Mutating a minibinder against a C40 family peptidase

The binder covers a surface made mostly of loops on a C40 family peptidase from Streptosporangiales. A tryptophan lies near an aspartate and a serine, a short strand offers its backbone for hydrogen bonding, and the surrounding loops present prolines, a histidine and an arginine. The binder, 89 residues long, meets this surface with three strands, their adjoining loops and its second helix.

Target sequence: MNAARQHLGKPYIWGANGPNAFDCSGLVYYVLNQAGIKIGDNTAAGYQMSGKPISGPPQPGDIVFFGQPPTHCGIYIGDGKMIHAPHSGAVVEIDNVAGRSPITFRRFTA

Starting binder sequence: MSLREELELLMEKLKEKLEKEYPDFEFKLNVQPKYLKKKIVLGVELIIRKRGKKKPYIIAINFNEKYFKSLEEFVKFIEREAKRIIKQQ

Here is the predicted structure of the unmutated complex.
Amino acid sequence: MNAARQHLGKPYIWGANGPNAFDCSGLVYYVLNQAGIKIGDNTAAGYQMSGKPISGPPQPGDIVFFGQPPTHCGIYIGDGKMIHAPHSGAVVEIDNVAGRSPITFRRFTA
Amino acid sequence: MSLREELELLMEKLKEKLEKEYPDFEFKLNVQPKYLKKKIVLGVELIIRKRGKKKPYIIAINFNEKYFKSLEEFVKFIEREAKRIIKQQ
């Protein structure tokens, strides 16, 4: 969770996975690796198939996915908010999770 | 015609269709490779914004033969997801 906040303001670049720029799945990749969770470079769909599925309330640090297969993802930080790399021309930002569906969460542990 | 060129043509047709069907929305399309450590995959970025709203929504997805039997099925999936996002706005 705190690792994700380090990247606020860094640019979205398609295919980037850190440290200076990210796309949505690249941010997830980099932040999980910072937390000691060794996961390989992958797509959002690959990450959605990994980790522990969460059916109850999400917790900060869970990965949020939009769509099935997913078309966007971010890092949940609590209170209905996520940190994500949103699209080309934007920067890593805090945003609401609500606004599109379906929404799923996965939890990764070292 | 390369796979990338074929996808570009299909996605441009989809973008035009969406623009006509949903004039209250703006669309920005990029079809480009994504370089993963051991392979190159084709990806689509479709950015969807309701006119007058600041926040767009992104569809970002790679063509993966495990999920999609053809480019046509891939583009149909993207169309369905775009319409879902639009209806939720």
């Amino acid at each position: 969770m705190n690792a994700a906040r380090q990247h606020l303001g860094k640019p979205y670049i398609w295919g980037a996975n850190g440290p200076n720029a990210f796309d949505c799945s690249g941010l997830v990749y980099y932040v999980l690796n910072q937390a000691g969770i060794k996961i390989g470079d992958n797509t959002a769909a690959g990450y959605q198939m990994s980790g522990k599925p969460i059916s109850g309330p999400p917790q900060p640090g869970d990965i949020v996915f939009f769509g099935q297969p997913p078309t966007h993802c971010g890092i949940y930080i609590g209170d209905g908010k996520m940190i994500h790399a949103p699209h080309s021309g934007a920067v890593v930002e805090i945003d609401n999770v609500a606004g599109r569906s379906p929404i799923t969460f996965r939890r990764f542990t070292a | 015609m390369s796979l990338r060129e074929e996808l570009e043509l299909l996605m441009e047709k989809l973008k035009e269709k969406l623009e006509k069907e949903y004039p209250d929305f703006e669309f920005k399309l990029n079809v480009q490779p994504k370089y993963l450590k051991k392979k190159i995959v084709l990806g689509v970025e479709l950015i969807i914004r309701k006119r007058g709203k600041k926040k767009p929504y992104i569809i970002a997805i790679n063509f993966n033969e495990k999920y999609f039997k053809s480019l046509e099925e891939f583009v149909k999936f993207i169309e369905r997801e775009a319409k879902r996002i639009i209806k939720q706005q």

All structures here are predicted, and each effect comes from comparing computed interface scores, with nothing measured. Mutations are always in the binder, and each variant is compared with the template, the best design so far.

Variant 1 is N62E/Y67F. N62, on the third strand, only grazes target W14 and T43, while Y67, in a loop, rests on target A45. The predicted effect is positive, and this becomes the template. E62 packs against target T43, and F67 reaches target M49 as well as A45. A ring without a hydroxyl plausibly suits that nonpolar pair, though either mutation could be responsible. Binder K34 loses its hydrogen bond to target S25, and binder I58 now touches target Y12.

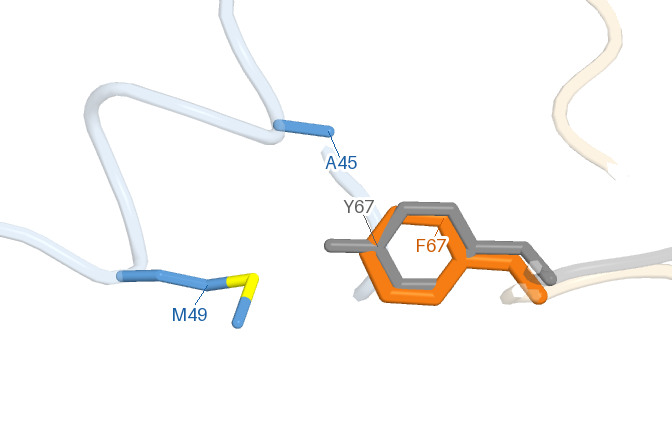
Y67F beside target A45 and M49, with the old side chain in gray, the new one in orange and target residues in blue. Dashes in these pictures mark polar contacts in a single prediction; the description keeps to bonds found in a majority of the models.

Variant 2 is L36E/A60E/I85F. L36, on the first strand, lies against target N42. A60, on the third, forms a backbone-to-backbone hydrogen bond with target T71, and I85, in the second helix, brushes target R100. The variant scores far below the template. The model cannot place it with confidence, so no new contacts can be read. One possibility is that E60 forces a long, charged side chain into close quarters near target D23.

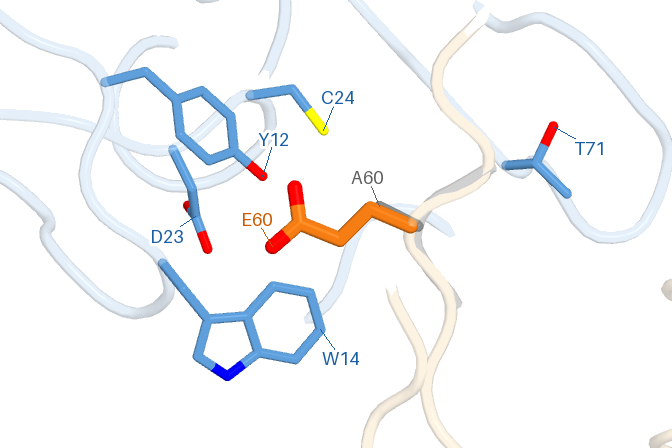
A60E, with the variant laid onto the earlier pose, near target Y12, W14, D23, C24 and T71.

Variant 3 is K28E/P56A/Q88E. K28 has no lasting contact with the target, and loop residue P56 leans on target H87. Q88, in the second helix, packs against target R100 and hydrogen bonds to S101. The combination is expected to enhance affinity, and all three mutations are carried forward. The contacts at these positions are unchanged and do not explain the gain. A negative charge at 88 may suit the neighboring target arginine, although no salt bridge appears.

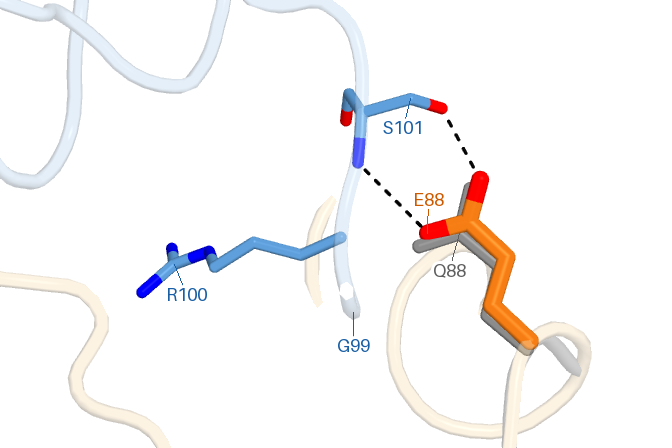
Q88E beside target G99, R100 and S101.

Variant 4 is L36V/I58A. L36 touches target N42. I58, on the third strand, packs against target Y12, H72 and H87, and its backbone hydrogen bonds to R100. This pair is superior by the score and joins the template. V36 contacts both target N42 and T43, while A58 keeps only H87 and the R100 bond. Elsewhere, binder K34 regains target S25, K37 meets target N42, and E45 packs on target S88. Smaller side chains may let the strands settle more snugly, but the two mutations are not tested separately.

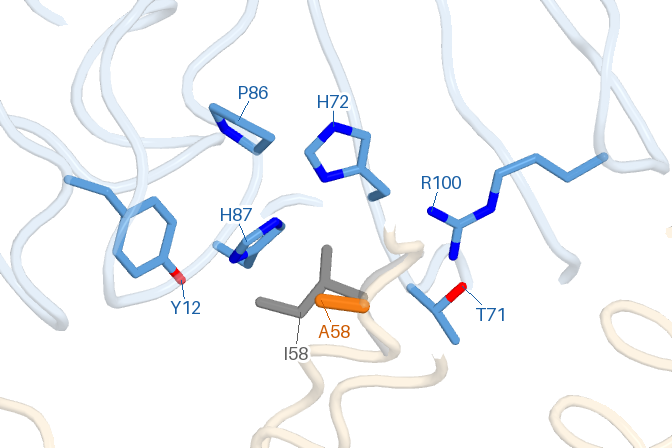
I58A among target Y12, T71, H72, P86, H87 and R100.

Variant 5 is P33W/K37L. P33, on the first strand, makes a backbone hydrogen bond to target W14, and K37, in the following loop, lies on target N42. The predicted effect is neutral, so the template stays. W33 and L37 make the same contacts, and binder V36 adds one with target D41. A backbone bond can survive a change of side chain, and the extra hydrophobic surface apparently finds nothing new to cover.

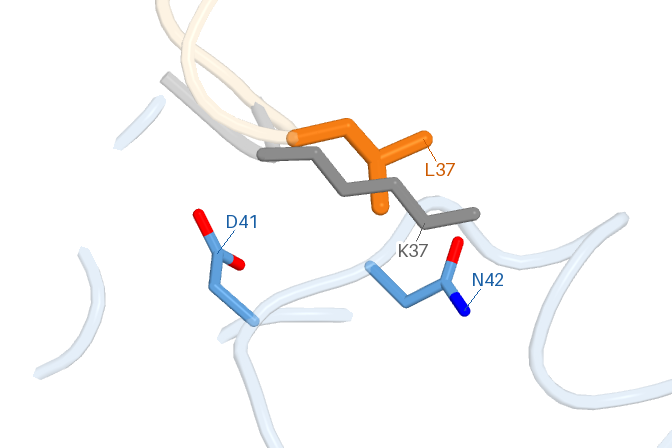
K37L next to target D41 and N42.

Variant 6 is A56D/I59F. A56 touches target H87, and I59, on the third strand, packs against target T71. The change is predicted to destabilize the complex severely. D56 adds a hydrogen bond to target H87, F59 stays on T71, and binder K34 loses target S25. These contacts hardly account for so large a drop. The rigid phenyl ring may fit poorly beside the backbone pairing, though the aspartate could also contribute.

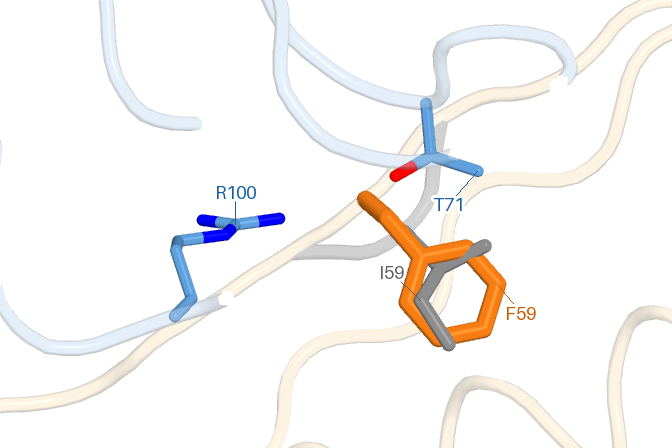
I59F near target T71 and R100.

Variant 7 is Q32Y/K34P/Y35T, all on the first strand. Q32 lies on target W14, and Y35 grazes target D41. K34 packs against target W14 and G15, forms a salt bridge with D23 and hydrogen bonds to S25. The variant is inferior by the score. Y32 keeps target W14 and bonds to S88, but P34 and T35 make no stable contact. Binder P33 and V36 lose their partners too, while binder K38 takes over target D23 and S25. Proline removes both a charge and a backbone NH, so the strand probably shifts, with the substitute lysine failing to compensate fully.

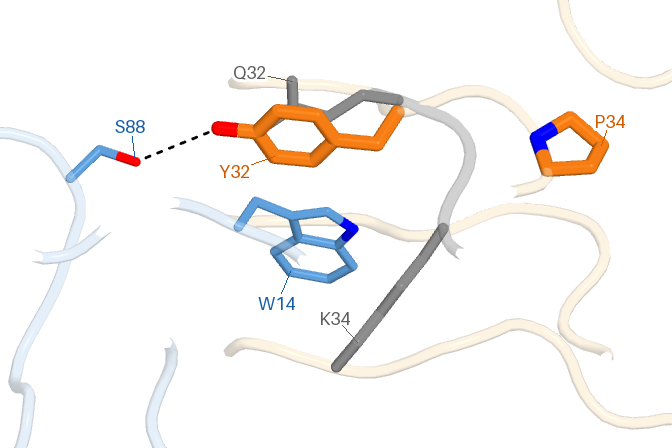
K34P and Q32Y, with the old binder laid onto the new pose, near target W14 and S88.

Variant 8 is A56E/I61E. A56 contacts target H87, and I61, on the third strand, packs against target P69 and T71. These mutations are expected to reduce affinity. E56 hydrogen bonds to target H87, but E61 only skims its surroundings. Binder F67 and F68 also come away from target M49 and P69, respectively. A carboxylate is likely a poor replacement for a branched hydrocarbon against a proline ring.

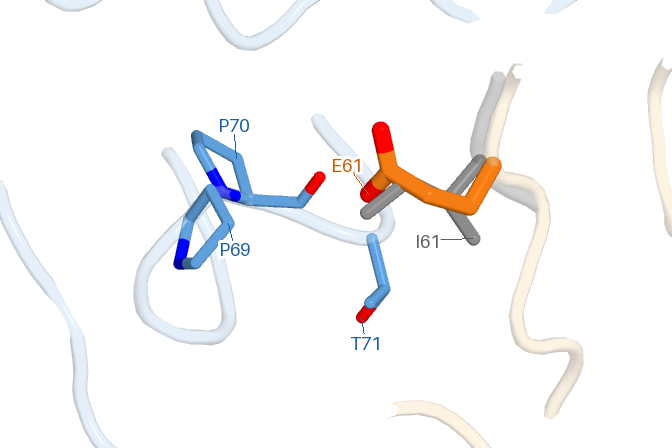
I61E beside target P69, P70 and T71.

Variant 9 is Q32A/P33E/V44K. All three binder residues border target W14: Q32 through packing, P33 through its backbone hydrogen bond, and V44, on the second strand, only faintly. The predicted effect is negative. A32 still packs on the tryptophan and now supplies a backbone bond, while E33 and K44 scarcely reach it. Binder K34 loses target S25. The first strand may sit less well, but variant 5 suggests that proline itself is not required at 33.

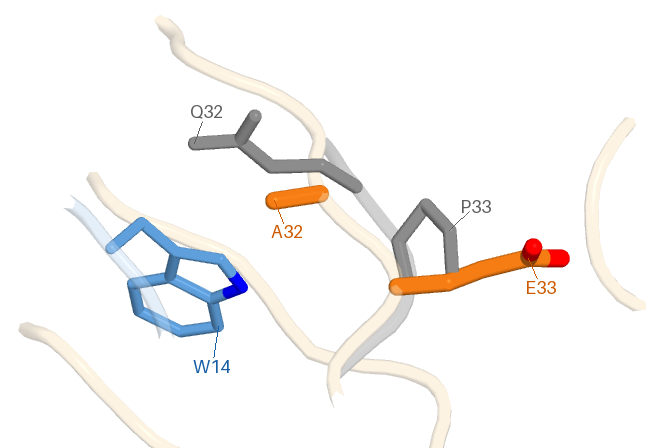
Q32A and P33E next to target W14.

Variant 10 is N30Q/Q32G/A60D. N30, on the first strand, grazes target S88, Q32 covers target W14, and A60 pairs with the backbone of target T71. The variant scores below the template. Q30 reaches target W14, but G32 nearly loses it, and the bonds from binder P33 and K34 to target W14 and S25 disappear. D60 keeps the pairing and hydrogen bonds to target Y12 and W14, yet sits close to D23. Repulsion between the aspartates and a more flexible first strand are both plausible costs.

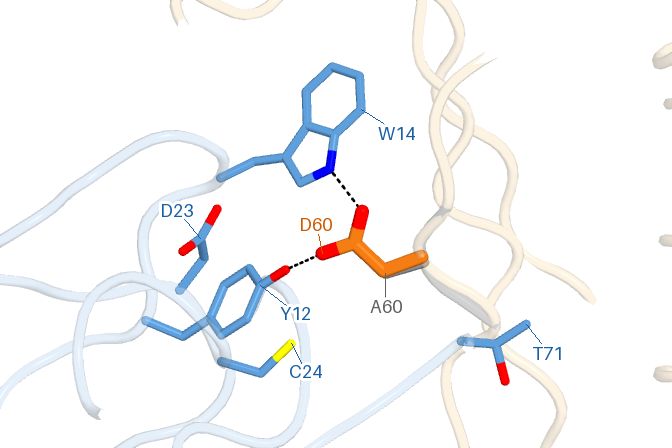
A60D among target Y12, W14, D23, C24 and T71.

Variant 11 is I59F/E62D. On the third strand, I59 packs against target T71 and E62 against target T43. A large loss of affinity is predicted. F59 retains its contact, while the shorter D62 barely reaches its partner. Binder K34, F67 and F68 lose target S25, M49 and P69, respectively. I59F has now accompanied two steep drops with different companion mutations, which makes it the likelier cause.

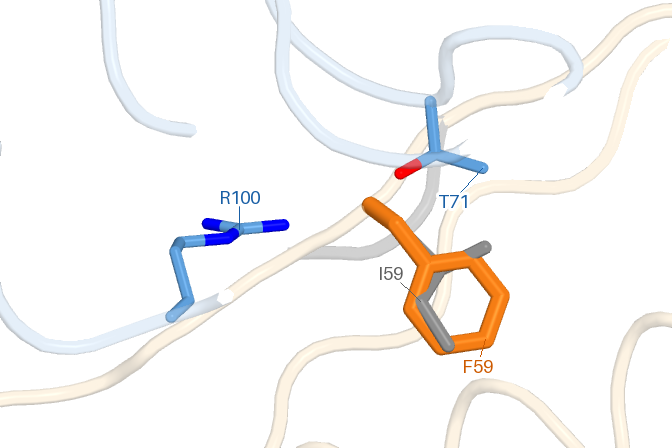
I59F alongside target T71 and R100.

Variant 12 is V44A/A60L/I61L. V44 brushes target W14, A60 bonds to the backbone of target T71, and I61 lies on target P69 and T71. By the score, the result is inferior. A44 remains marginal, and L60 keeps the backbone bond while adding contact with target W14. L61 only grazes target P70 and T71, and binder K34 loses target S25. No charge is introduced, so shape is the probable issue, through crowding at 60 or the different branching of leucine at 61.

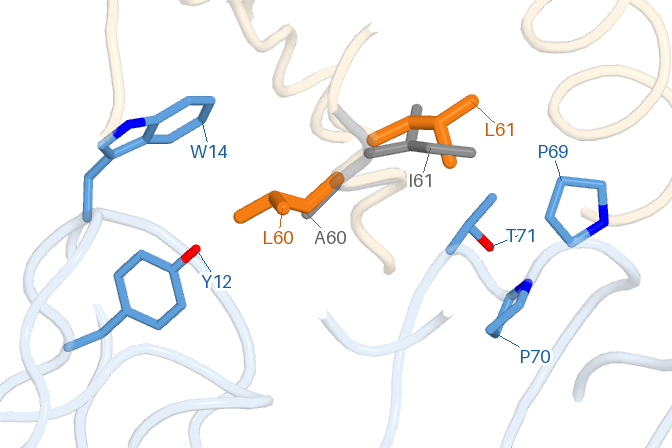
A60L and I61L near target Y12, W14, P69, P70 and T71.

Variant 13 is K34R/V36R/I59E. K34 engages target W14, G15, D23 and S25, V36 rests on target N42 and T43, and I59 on target T71. The predicted effect is strongly negative. R34 forms salt bridges with target D23 and D41 and trades the S25 bond for one to N17. R36 also pairs with target D41, and E59 hydrogen bonds to T71. However, binder K37, I61 and F67 lose packing on target N42, P69 and M49, respectively. The new polar contacts may not repay the loss of isoleucine at 59, though the bulky arginines could share the blame.

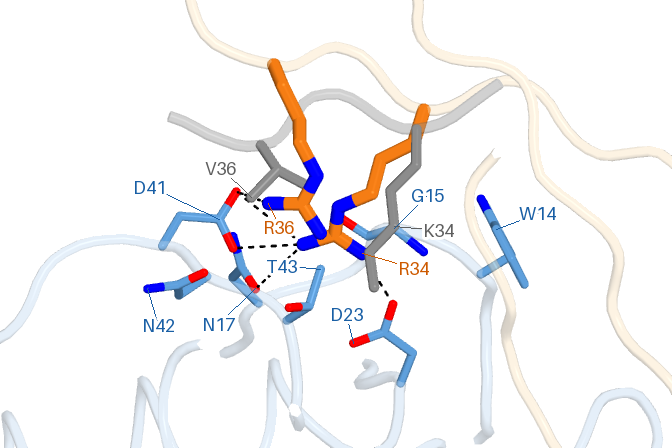
K34R and V36R near target W14, G15, N17, D23, D41, N42 and T43.

Variant 14 is A60D/R84Q. A60 pairs with target T71, and R84, in the second helix, lies on target P102. The pair is predicted to destabilize the complex. Q84 exchanges that packing for a hydrogen bond to target S101, and binder K34 loses target S25. D60 bonds to target Y12 and packs on W14, but again approaches D23. Together with the glutamate and leucine variants, this suggests that position 60 has little room, with like charge an added burden.

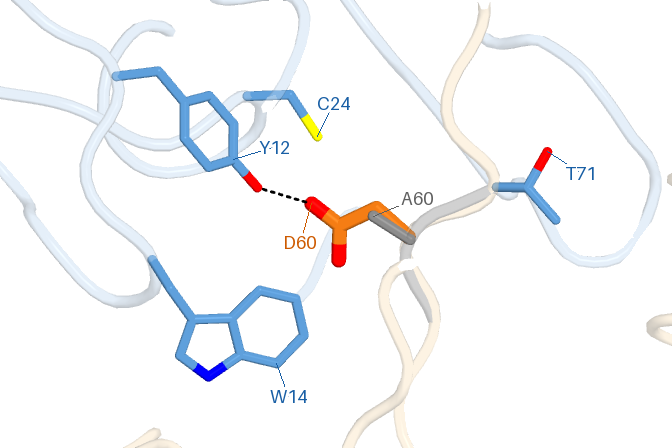
A60D beside target Y12, W14, C24 and T71.

Variant 15 is N30F/E45Q. N30 hardly touches target S88. E45, on the second strand, packs against target W14 and S88 and hydrogen bonds to the serine's side chain and backbone. The variant scores about level with the template and is not kept. F30 packs on target S88, while Q45 preserves the hydrogen bonds and extends to target Y12 and H87. Binder K34 loses target S25. Position 45 seems to need hydrogen bonding more than charge.

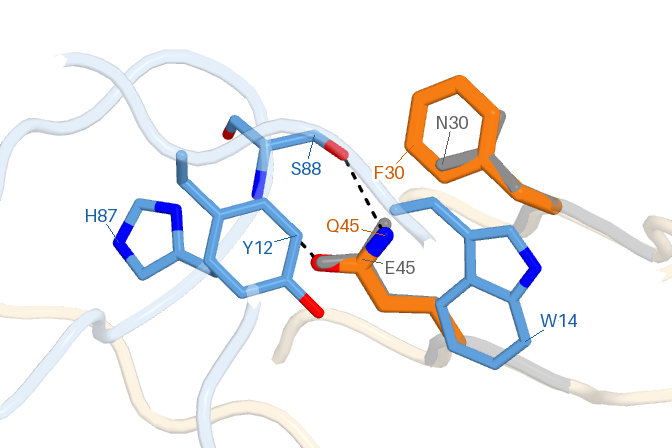
E45Q and N30F near target Y12, W14, H87 and S88.

Variant 16 is V44I/F67Y/F77H. V44 skims target W14, F67 covers target A45 and M49, and F77, in the second helix, packs against target Q68, P69 and T71. Affinity is expected to be essentially unchanged, and the template is retained. I44 stays marginal, Y67 swaps target M49 for P69, and H77 packs on P69 and bonds to its backbone. Binder I61 loses its packing, while binder E81 gains contact with target T71. Gains and losses may cancel, so neither phenylalanine appears essential.

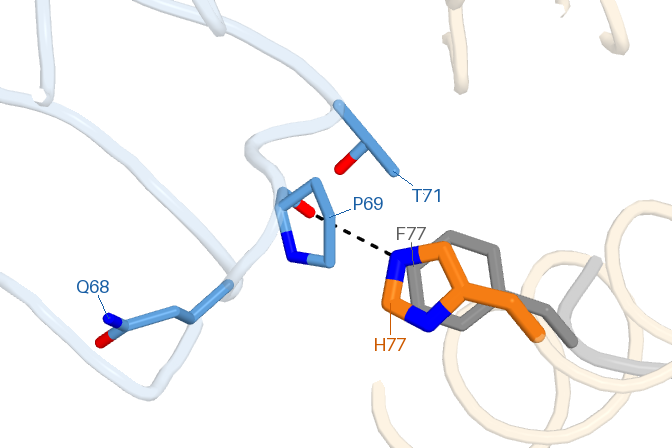
F77H next to target Q68, P69 and T71.

The best design overall is variant 4, which carries K28E/L36V/P56A/I58A/N62E/Y67F/Q88E. It scores far above the starting binder, and its interface is predicted with confidence.

Final binder sequence: MSLREELELLMEKLKEKLEKEYPDFEFELNVQPKYVKKKIVLGVELIIRKRGKKKAYAIAIEFNEKFFKSLEEFVKFIEREAKRIIKEQ

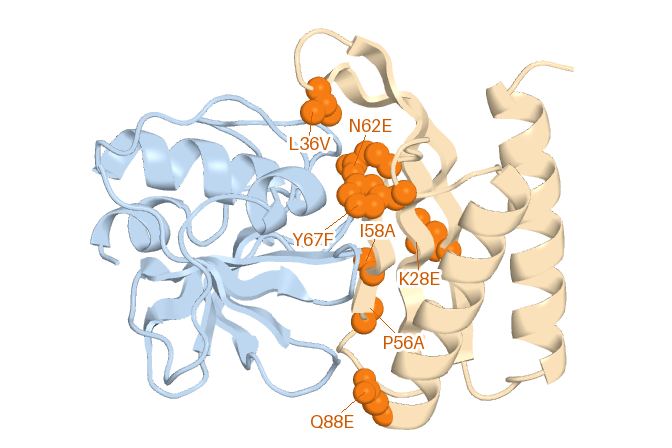
The whole final complex, with the target in pale blue, the binder in pale orange and the side chains that differ from the start as orange spheres.

The predictions favor a binder whose third strand lies close to the target, with backbone hydrogen bonds from binder 58 to target R100 and from binder 60 to target T71. They prefer alanine at these two positions and isoleucine at 59 and 61, against target T71 and P69. Around target W14, they favor retaining binder Q32, the backbone bond from 33, and a lysine at 34 that reaches target D23. That lysine's bond to target S25 comes and goes without tracking the outcome. Glutamate or glutamine at binder 45 serves target S88. At the edges, the favored binder residues are valine at 36 on target N42 and T43, alanine at 56 on H87, aromatic rings at 67 and 77 near A45 and P69, and glutamate at 88 beside R100 and S101.

The predictions disfavor phenylalanine or glutamate at binder 59 most consistently, along with acidic or bulky residues at 60, replacements at 61, and proline or glycine newly placed in the first strand. Since every variant combines mutations, these single-position preferences are inferences. Several variants add hydrogen bonds or salt bridges and still score lower, so close fit along the strands appears to matter more to this target than extra polar contacts.